A helical minibinder against ribosomal protein uS15

The binder covers a mostly helical surface of small ribosomal subunit protein uS15 from Roseiflexus castenholzii. Leucine, isoleucine and valine side chains lie there among histidines and arginines, beside the C-terminal tail. All structures and outcomes described here are computed, and none has been measured.

Target sequence: MALEKDEKTAIITDYQIHSSDTGSPQVQVALLTERINGLIEHLKVHPHDHHSRRGLLKLVGRRRRLLAYLASKDKDAYRKLIDSLGLRR

Starting binder: SNVALIEFIMKLAQDMVDAVKNEKLNRKQLKELREIIKELLKILKDFLSDWEKDEDSEDVDEAIKRIKKIIKELKKALKKVEKELQ

Predicted complex (target, then binder):
Amino acid sequence: MALEKDEKTAIITDYQIHSSDTGSPQVQVALLTERINGLIEHLKVHPHDHHSRRGLLKLVGRRRRLLAYLASKDKDAYRKLIDSLGLRR
Amino acid sequence: SNVALIEFIMKLAQDMVDAVKNEKLNRKQLKELREIIKELLKILKDFLSDWEKDEDSEDVDEAIKRIKKIIKELKKALKKVEKELQ
Repeated sequence: MALEKDEKTAIITDYQIHSSDTGSPQVQVALLTERINGLIEHLKVHPHDHHSRRGLLKLVGRRRRLLAYLASKDKDAYRKLIDSLGLRR
Repeated sequence: SNVALIEFIMKLAQDMVDAVKNEKLNRKQLKELREIIKELLKILKDFLSDWEKDEDSEDVDEAIKRIKKIIKELKKALKKVEKELQ
């Protein structure tokens, strides 16, 4: 059964709480990337949803900070992650 | 891809600048735009900082010019929004 918009929002909200408890930066970046891509697709259909616009921008900033952290701690893991997720500078 | 994200963010920023210039906005809308513009400024300044540290590239130089221009426009828009909310 396909998820409705409200059901997707509820799932995202629940995973935000759980992702704040998750371990590796790689998992956190991957989850943020999925959420960012979903918000971009949502905003293509609902371009004036300012709440989602602000949410997108906060997630982009958070992902950038986690990627910078990973790059400082483990350059090889950082390179593998950005290749895996298609995140090039 | 990062290029697609950057283009989306740049378009969003231009939309916010245009809204402040061209639309009659009530207080709720002004407060919403203020917060979005603040977040856009944070993100775009981060992109600018990251790219100004990089080596020479024609694509990076053009992106830097575009980001600097939109940051200037966003600062003007923010100032106008904050004045109207006073």

The binder meets this surface with two helices. Each round edits the parent sequence, meaning the best design so far.

Round 1 makes p.Glu39Gln + p.Ile43Met in the second helix, where both original residues touch target Leu57 and Ile43 also meets target Val60. Predicted binding is reduced. The replacements keep those contacts, and Gln39 hydrogen-bonds to the backbone of target Arg54. Losing negative charge near a basic surface may be the cost, though the edits cannot be separated.

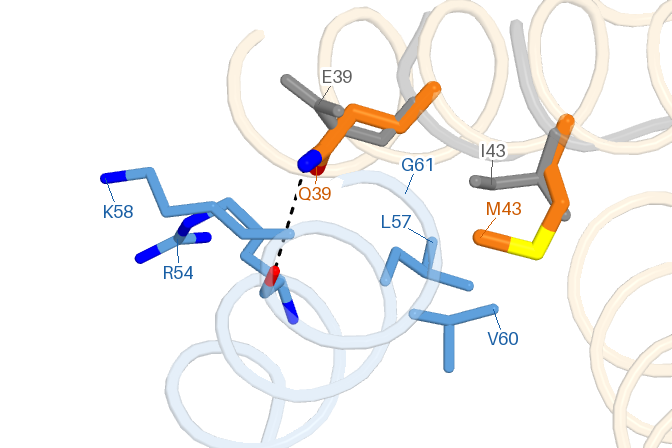
The edits p.Glu39Gln + p.Ile43Met, with old side chains gray, new ones orange, and target residues including Arg54, Leu57 and Val60 blue. Throughout, dashed lines are the polar contacts of just the one model drawn; the discussion ignores those that don't recur across predictions.

Round 2, p.Glu39Asn + p.Asp46Glu, changes the same glutamate and an aspartate that forms a salt bridge with target Arg64. The variant is a poorer predicted binder. Asn39 only grazes the target, while Glu46 pairs with target Arg65 instead. Either the lost charge or the redirected bridge could be responsible.

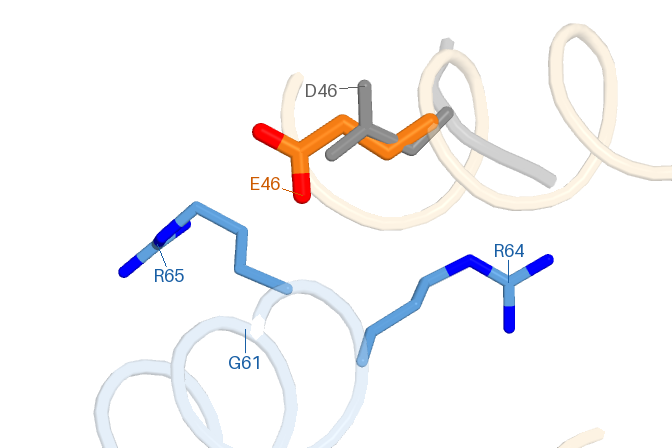
The edit p.Asp46Glu beside target Arg64 and Arg65.

Round 3 brings p.Asn2Glu + p.Met16Tyr to the first helix. Asn2 hydrogen-bonds to the backbone of target Arg88, and Met16 brushes target His50 and Arg53. Predicted binding is slightly improved, and this becomes the parent sequence. Glu2 forms a salt bridge with target Arg64 and rests against target Arg89, while Tyr16 remains peripheral. Charge complementarity is a plausible reason, but neither edit is tested alone.

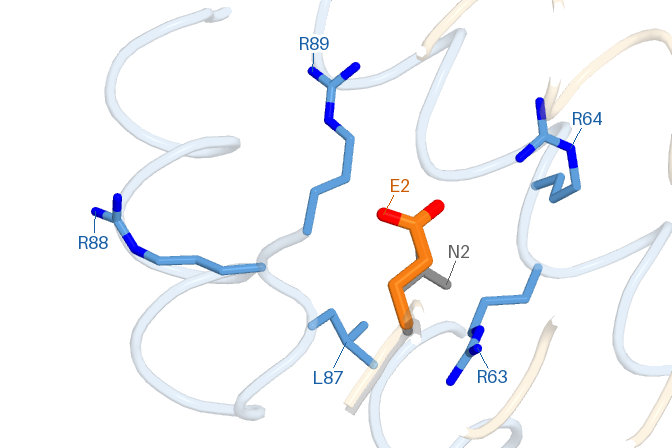
The edit p.Asn2Glu with target Arg64, Arg88 and Arg89.

In round 4, p.Glu39Phe replaces a side chain now only lightly touching target Leu57 and Gly61. This is expected to reduce affinity greatly. Phe39 lies against target Lys58. The glutamate probably contributes electrostatic attraction, which needs no close packing and which a bulky neutral ring replaces poorly.

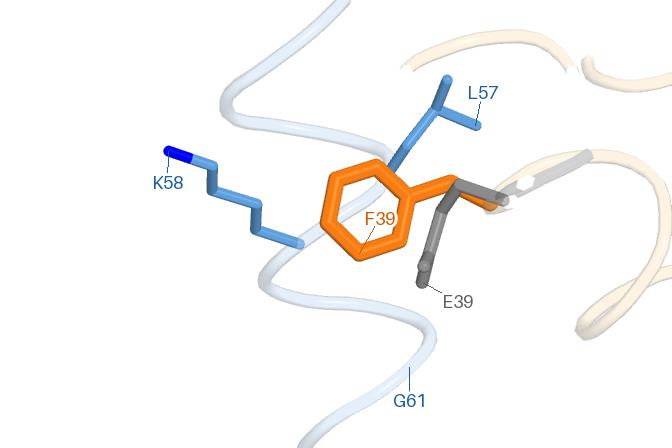
The edit p.Glu39Phe near target Leu57, Lys58 and Gly61.

Round 5 tests p.Glu2Asn + p.Trp51Phe. Both outgoing residues contact target Arg89, and Glu2 also pairs with target Arg64. The variant underperforms in silico. Asn2 hydrogen-bonds to the backbone of target Leu87, and Phe51 scarcely reaches Arg89. The missing charge and the smaller ring may both contribute.

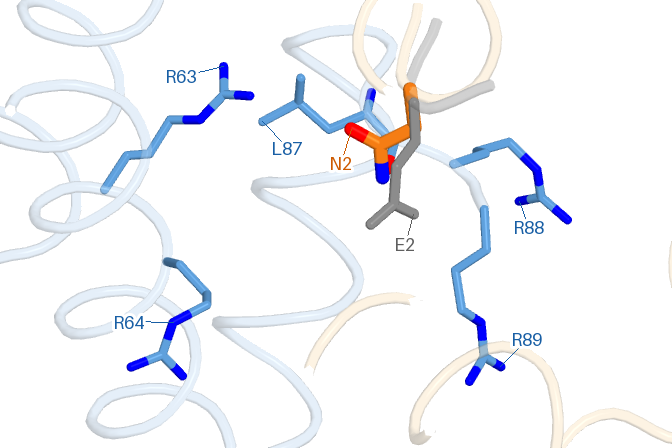
The edit p.Glu2Asn with target Arg64, Leu87 and Arg89.

Round 6, p.Asp46Tyr, alters a residue that meets target Arg64 through packing and a backbone hydrogen bond. Predicted binding is essentially unchanged, and the parent sequence stays. Tyr46 still lies against Arg64, and binder Glu2 gains a salt bridge to target Arg63, perhaps offsetting the lost bond.

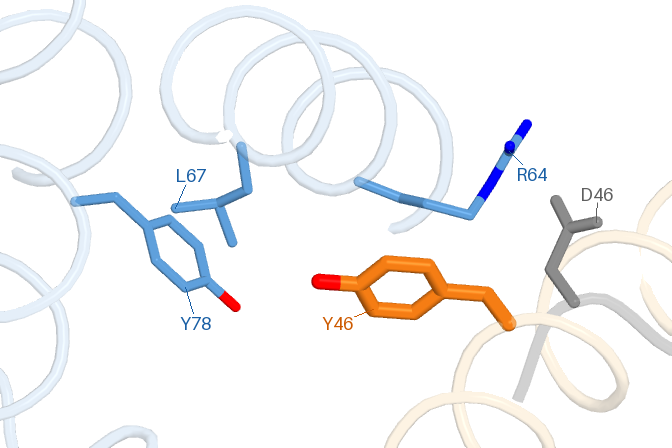
The edit p.Asp46Tyr beside target Arg64, Leu67 and Tyr78.

Round 7 combines p.Phe8His + p.Leu40Tyr. Binder Phe8 nestles among target Ile40, Leu43 and Leu56, while binder Leu40 touches target Leu57. The result is expected to be a weaker binder. Tyr40 keeps its contact, but His8 retains only target Ile40. More polar side chains probably suit this hydrophobic patch less well.

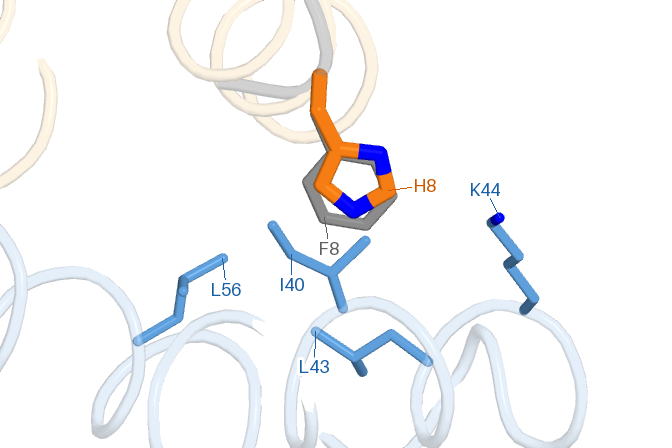
The edit p.Phe8His with target Ile40, Leu43 and Leu56.

In round 8, p.Phe47Leu replaces a second-helix ring lying against target Arg64. Predicted binding is reduced. Leu47 still touches that arginine, so the identity of the partner does not explain the loss. A broad aromatic face may cover it better than a branched chain does.

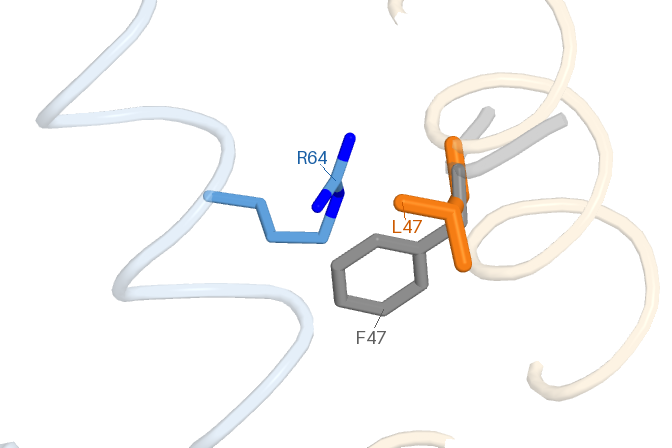
The edit p.Phe47Leu beside target Arg64.

Round 9 makes p.Ile43Tyr + p.Trp51Gln, where Ile43 contacts target Leu57 and Val60 and Trp51 contacts target Arg89. The variant is a far poorer predicted binder. Tyr43 leans on target Arg64 instead of the hydrophobic pair, and Gln51 hardly meets Arg89. Excess bulk at one site and lost aromatic surface at the other are possible causes.

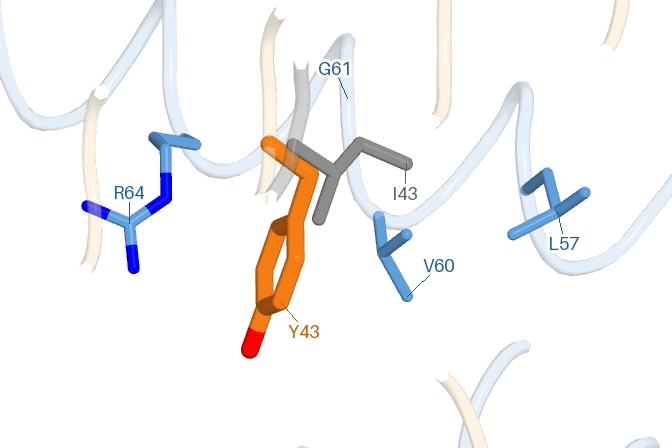
The edit p.Ile43Tyr near target Leu57, Val60 and Arg64.

Round 10, p.Leu5Ser + p.Phe47Asp, changes residues resting on target Val60 and Arg64, respectively. Predicted binding is sharply reduced. The binder cannot be placed reliably, so no new contacts can be described. Removing nonpolar surface from both helices at once probably undermines the interface.

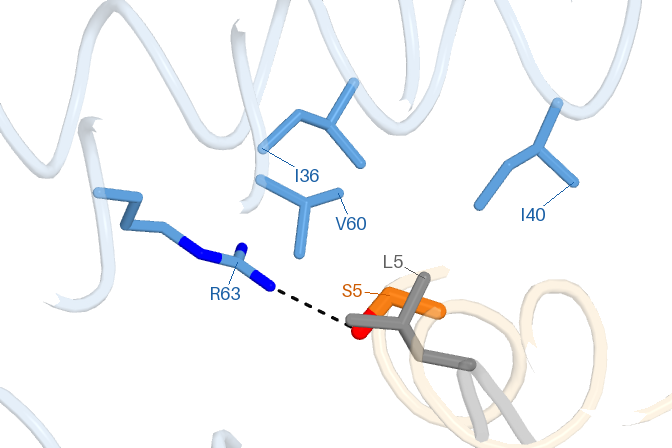
The edit p.Leu5Ser with target Ile36, Ile40, Val60 and Arg63.

Round 11 applies p.Leu33Tyr to a second-helix residue with no consistent target contact. The edit is expected to enhance affinity and joins the parent sequence. Tyr33 merely brushes target His50, but binder Tyr16 now hydrogen-bonds to that histidine and lies against target Arg53, while binder Ile9 reaches target Leu57. The benefit therefore seems indirect, perhaps through better seating of the first helix.

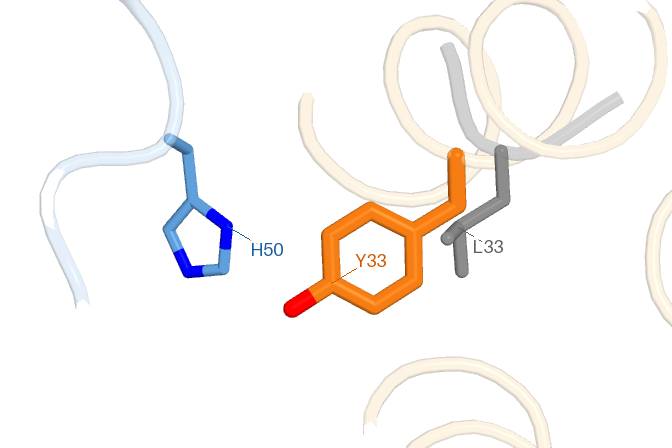
The edit p.Leu33Tyr beside target His50.

Round 12 tests p.Asp15Tyr + p.Ile43Val. Asp15 forms a salt bridge with target Arg53, and Ile43 touches target Leu57. Predicted binding is about the same, and neither edit is kept. Val43 preserves its contact, while Tyr15 settles against target His48 and His50, possibly compensating for the bridge.

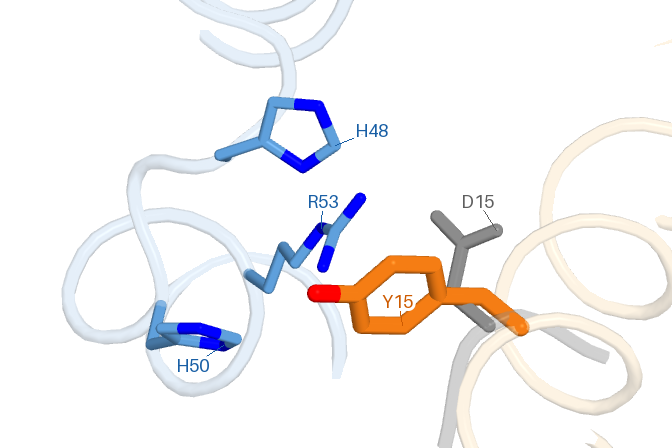
The edit p.Asp15Tyr with target His48, His50 and Arg53.

Round 13, p.Phe8Tyr + p.Asp46Phe, alters the ring among target Ile40, Leu43 and Leu56 and the aspartate paired with target Arg64. The design underperforms in silico. Both replacements keep their packing partners, but the binder shifts, and its positions 15 and 46 lose their salt bridges. Since position 46 tolerates a ring in round 6, suspicion falls on the Tyr8 hydroxyl in nonpolar surroundings, though it is not tested alone.

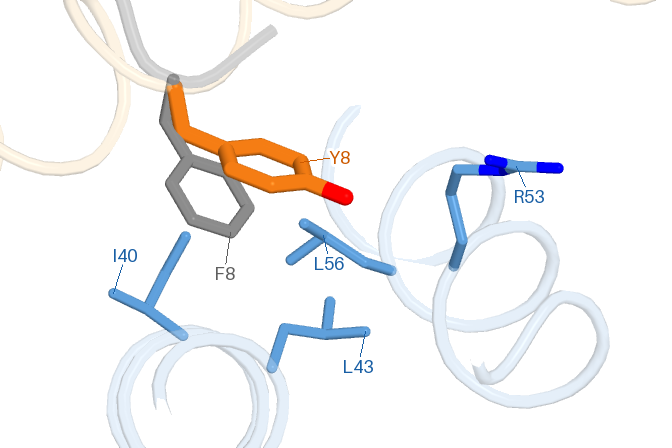
The edit p.Phe8Tyr near target Ile40, Leu43 and Leu56.

In round 14, p.Glu2Asn + p.Ile36Val changes the binder's glutamate beside target Arg89 and its isoleucine on target Arg54 and Leu57. The pair is expected to reduce affinity. Asn2 again bonds to the backbone of target Leu87, and the shorter Val36 only skims its partners. Lost charge and looser packing are both plausible reasons.

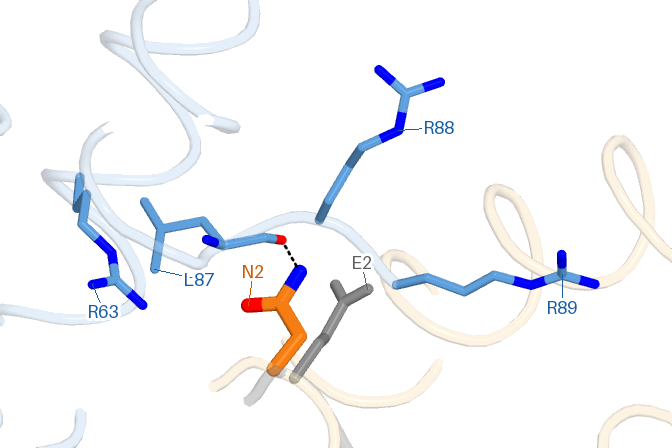
The edit p.Glu2Asn with target Leu87, Arg88 and Arg89.

Round 15 makes p.Glu32Gln + p.Ile43Glu. Glu32 has no regular target partner, and Ile43 touches target Leu57. The variant is a better predicted binder and becomes the parent sequence. Gln32 meets target His50, while Glu43 keeps the Leu57 contact and adds a salt bridge to target Arg64. Glutamate may suit this boundary by offering methylenes to the leucine and a carboxylate to the arginine, although either edit could supply the gain.

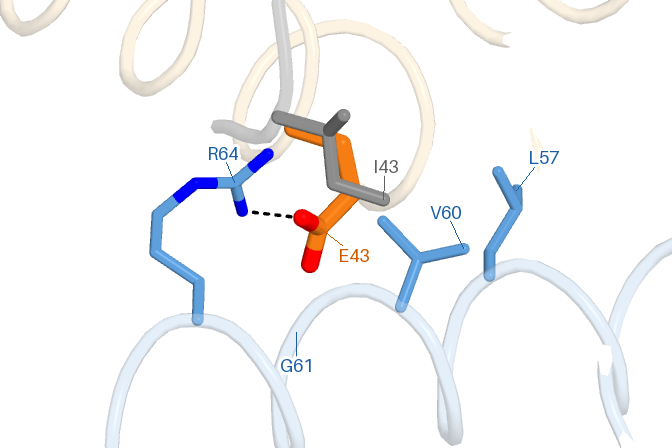
The edit p.Ile43Glu near target Leu57, Val60 and Arg64.

Round 16 tests p.Gln32Tyr + p.Glu39Tyr. Gln32 contacts target His50, and Glu39 now forms a salt bridge with target Arg54. The result is expected to be a much weaker binder. Tyr32 adds a hydrogen bond to the His50 backbone, while Tyr39 trades the bridge for contact with target Leu57 and Lys58. The resemblance to round 4 suggests that replacing Glu39 is the main cost.

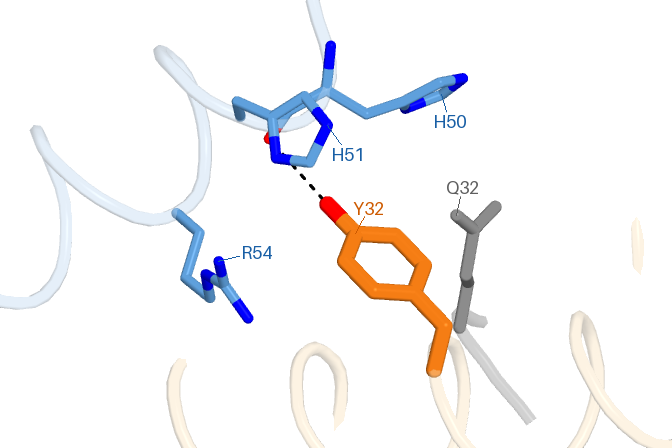
The edit p.Gln32Tyr with target His50, His51 and Arg54.

The best design comes from round 15 and carries p.Asn2Glu + p.Met16Tyr + p.Glu32Gln + p.Leu33Tyr + p.Ile43Glu. It far outperforms the starting binder in silico, and its interface is modelled with confidence.

Final binder: SEVALIEFIMKLAQDYVDAVKNEKLNRKQLKQYREIIKELLKELKDFLSDWEKDEDSEDVDEAIKRIKKIIKELKKALKKVEKELQ

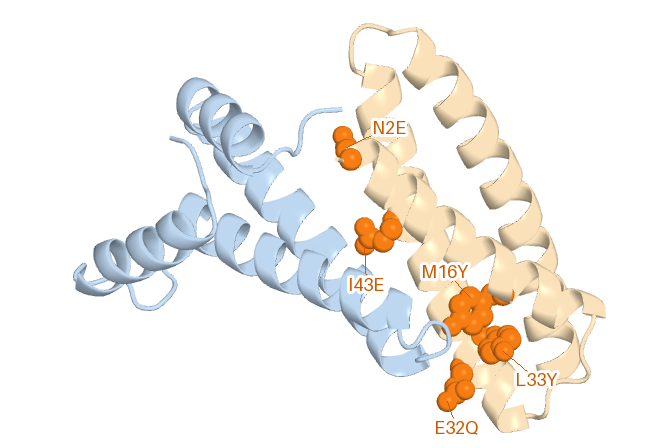
The whole final complex, with the target pale blue, the binder pale orange and side chains that differ from the start as orange spheres.

The predictions favor a binder with a nonpolar center and acidic edges. In the center, binder Phe8 covers target Ile40, Leu43 and Leu56, binder Leu5 meets target Val60, and binder Ile9, Ile36 and Leu40 gather around target Leu57. At the edges, binder Asp15 pairs with target Arg53, Glu39 with target Arg54, Glu43 and Asp50 with target Arg64, and Glu2 and Asp54 with target Arg89. They also favor binder Phe47 against target Arg64 and Tyr33 near target His50. Support for binder Tyr16, Gln32 and Trp51 is less direct, since they change only alongside other residues.

The clearest things to avoid are a ring in place of binder Glu39 and loss of the ring at Phe47. Paired edits also argue against neutral amides at binder positions 2 and 39, more polar residues at 5 and 8, and smaller ones at 36 and 51. Positions 15 and 46 appear to tolerate tyrosine, with no predicted gain.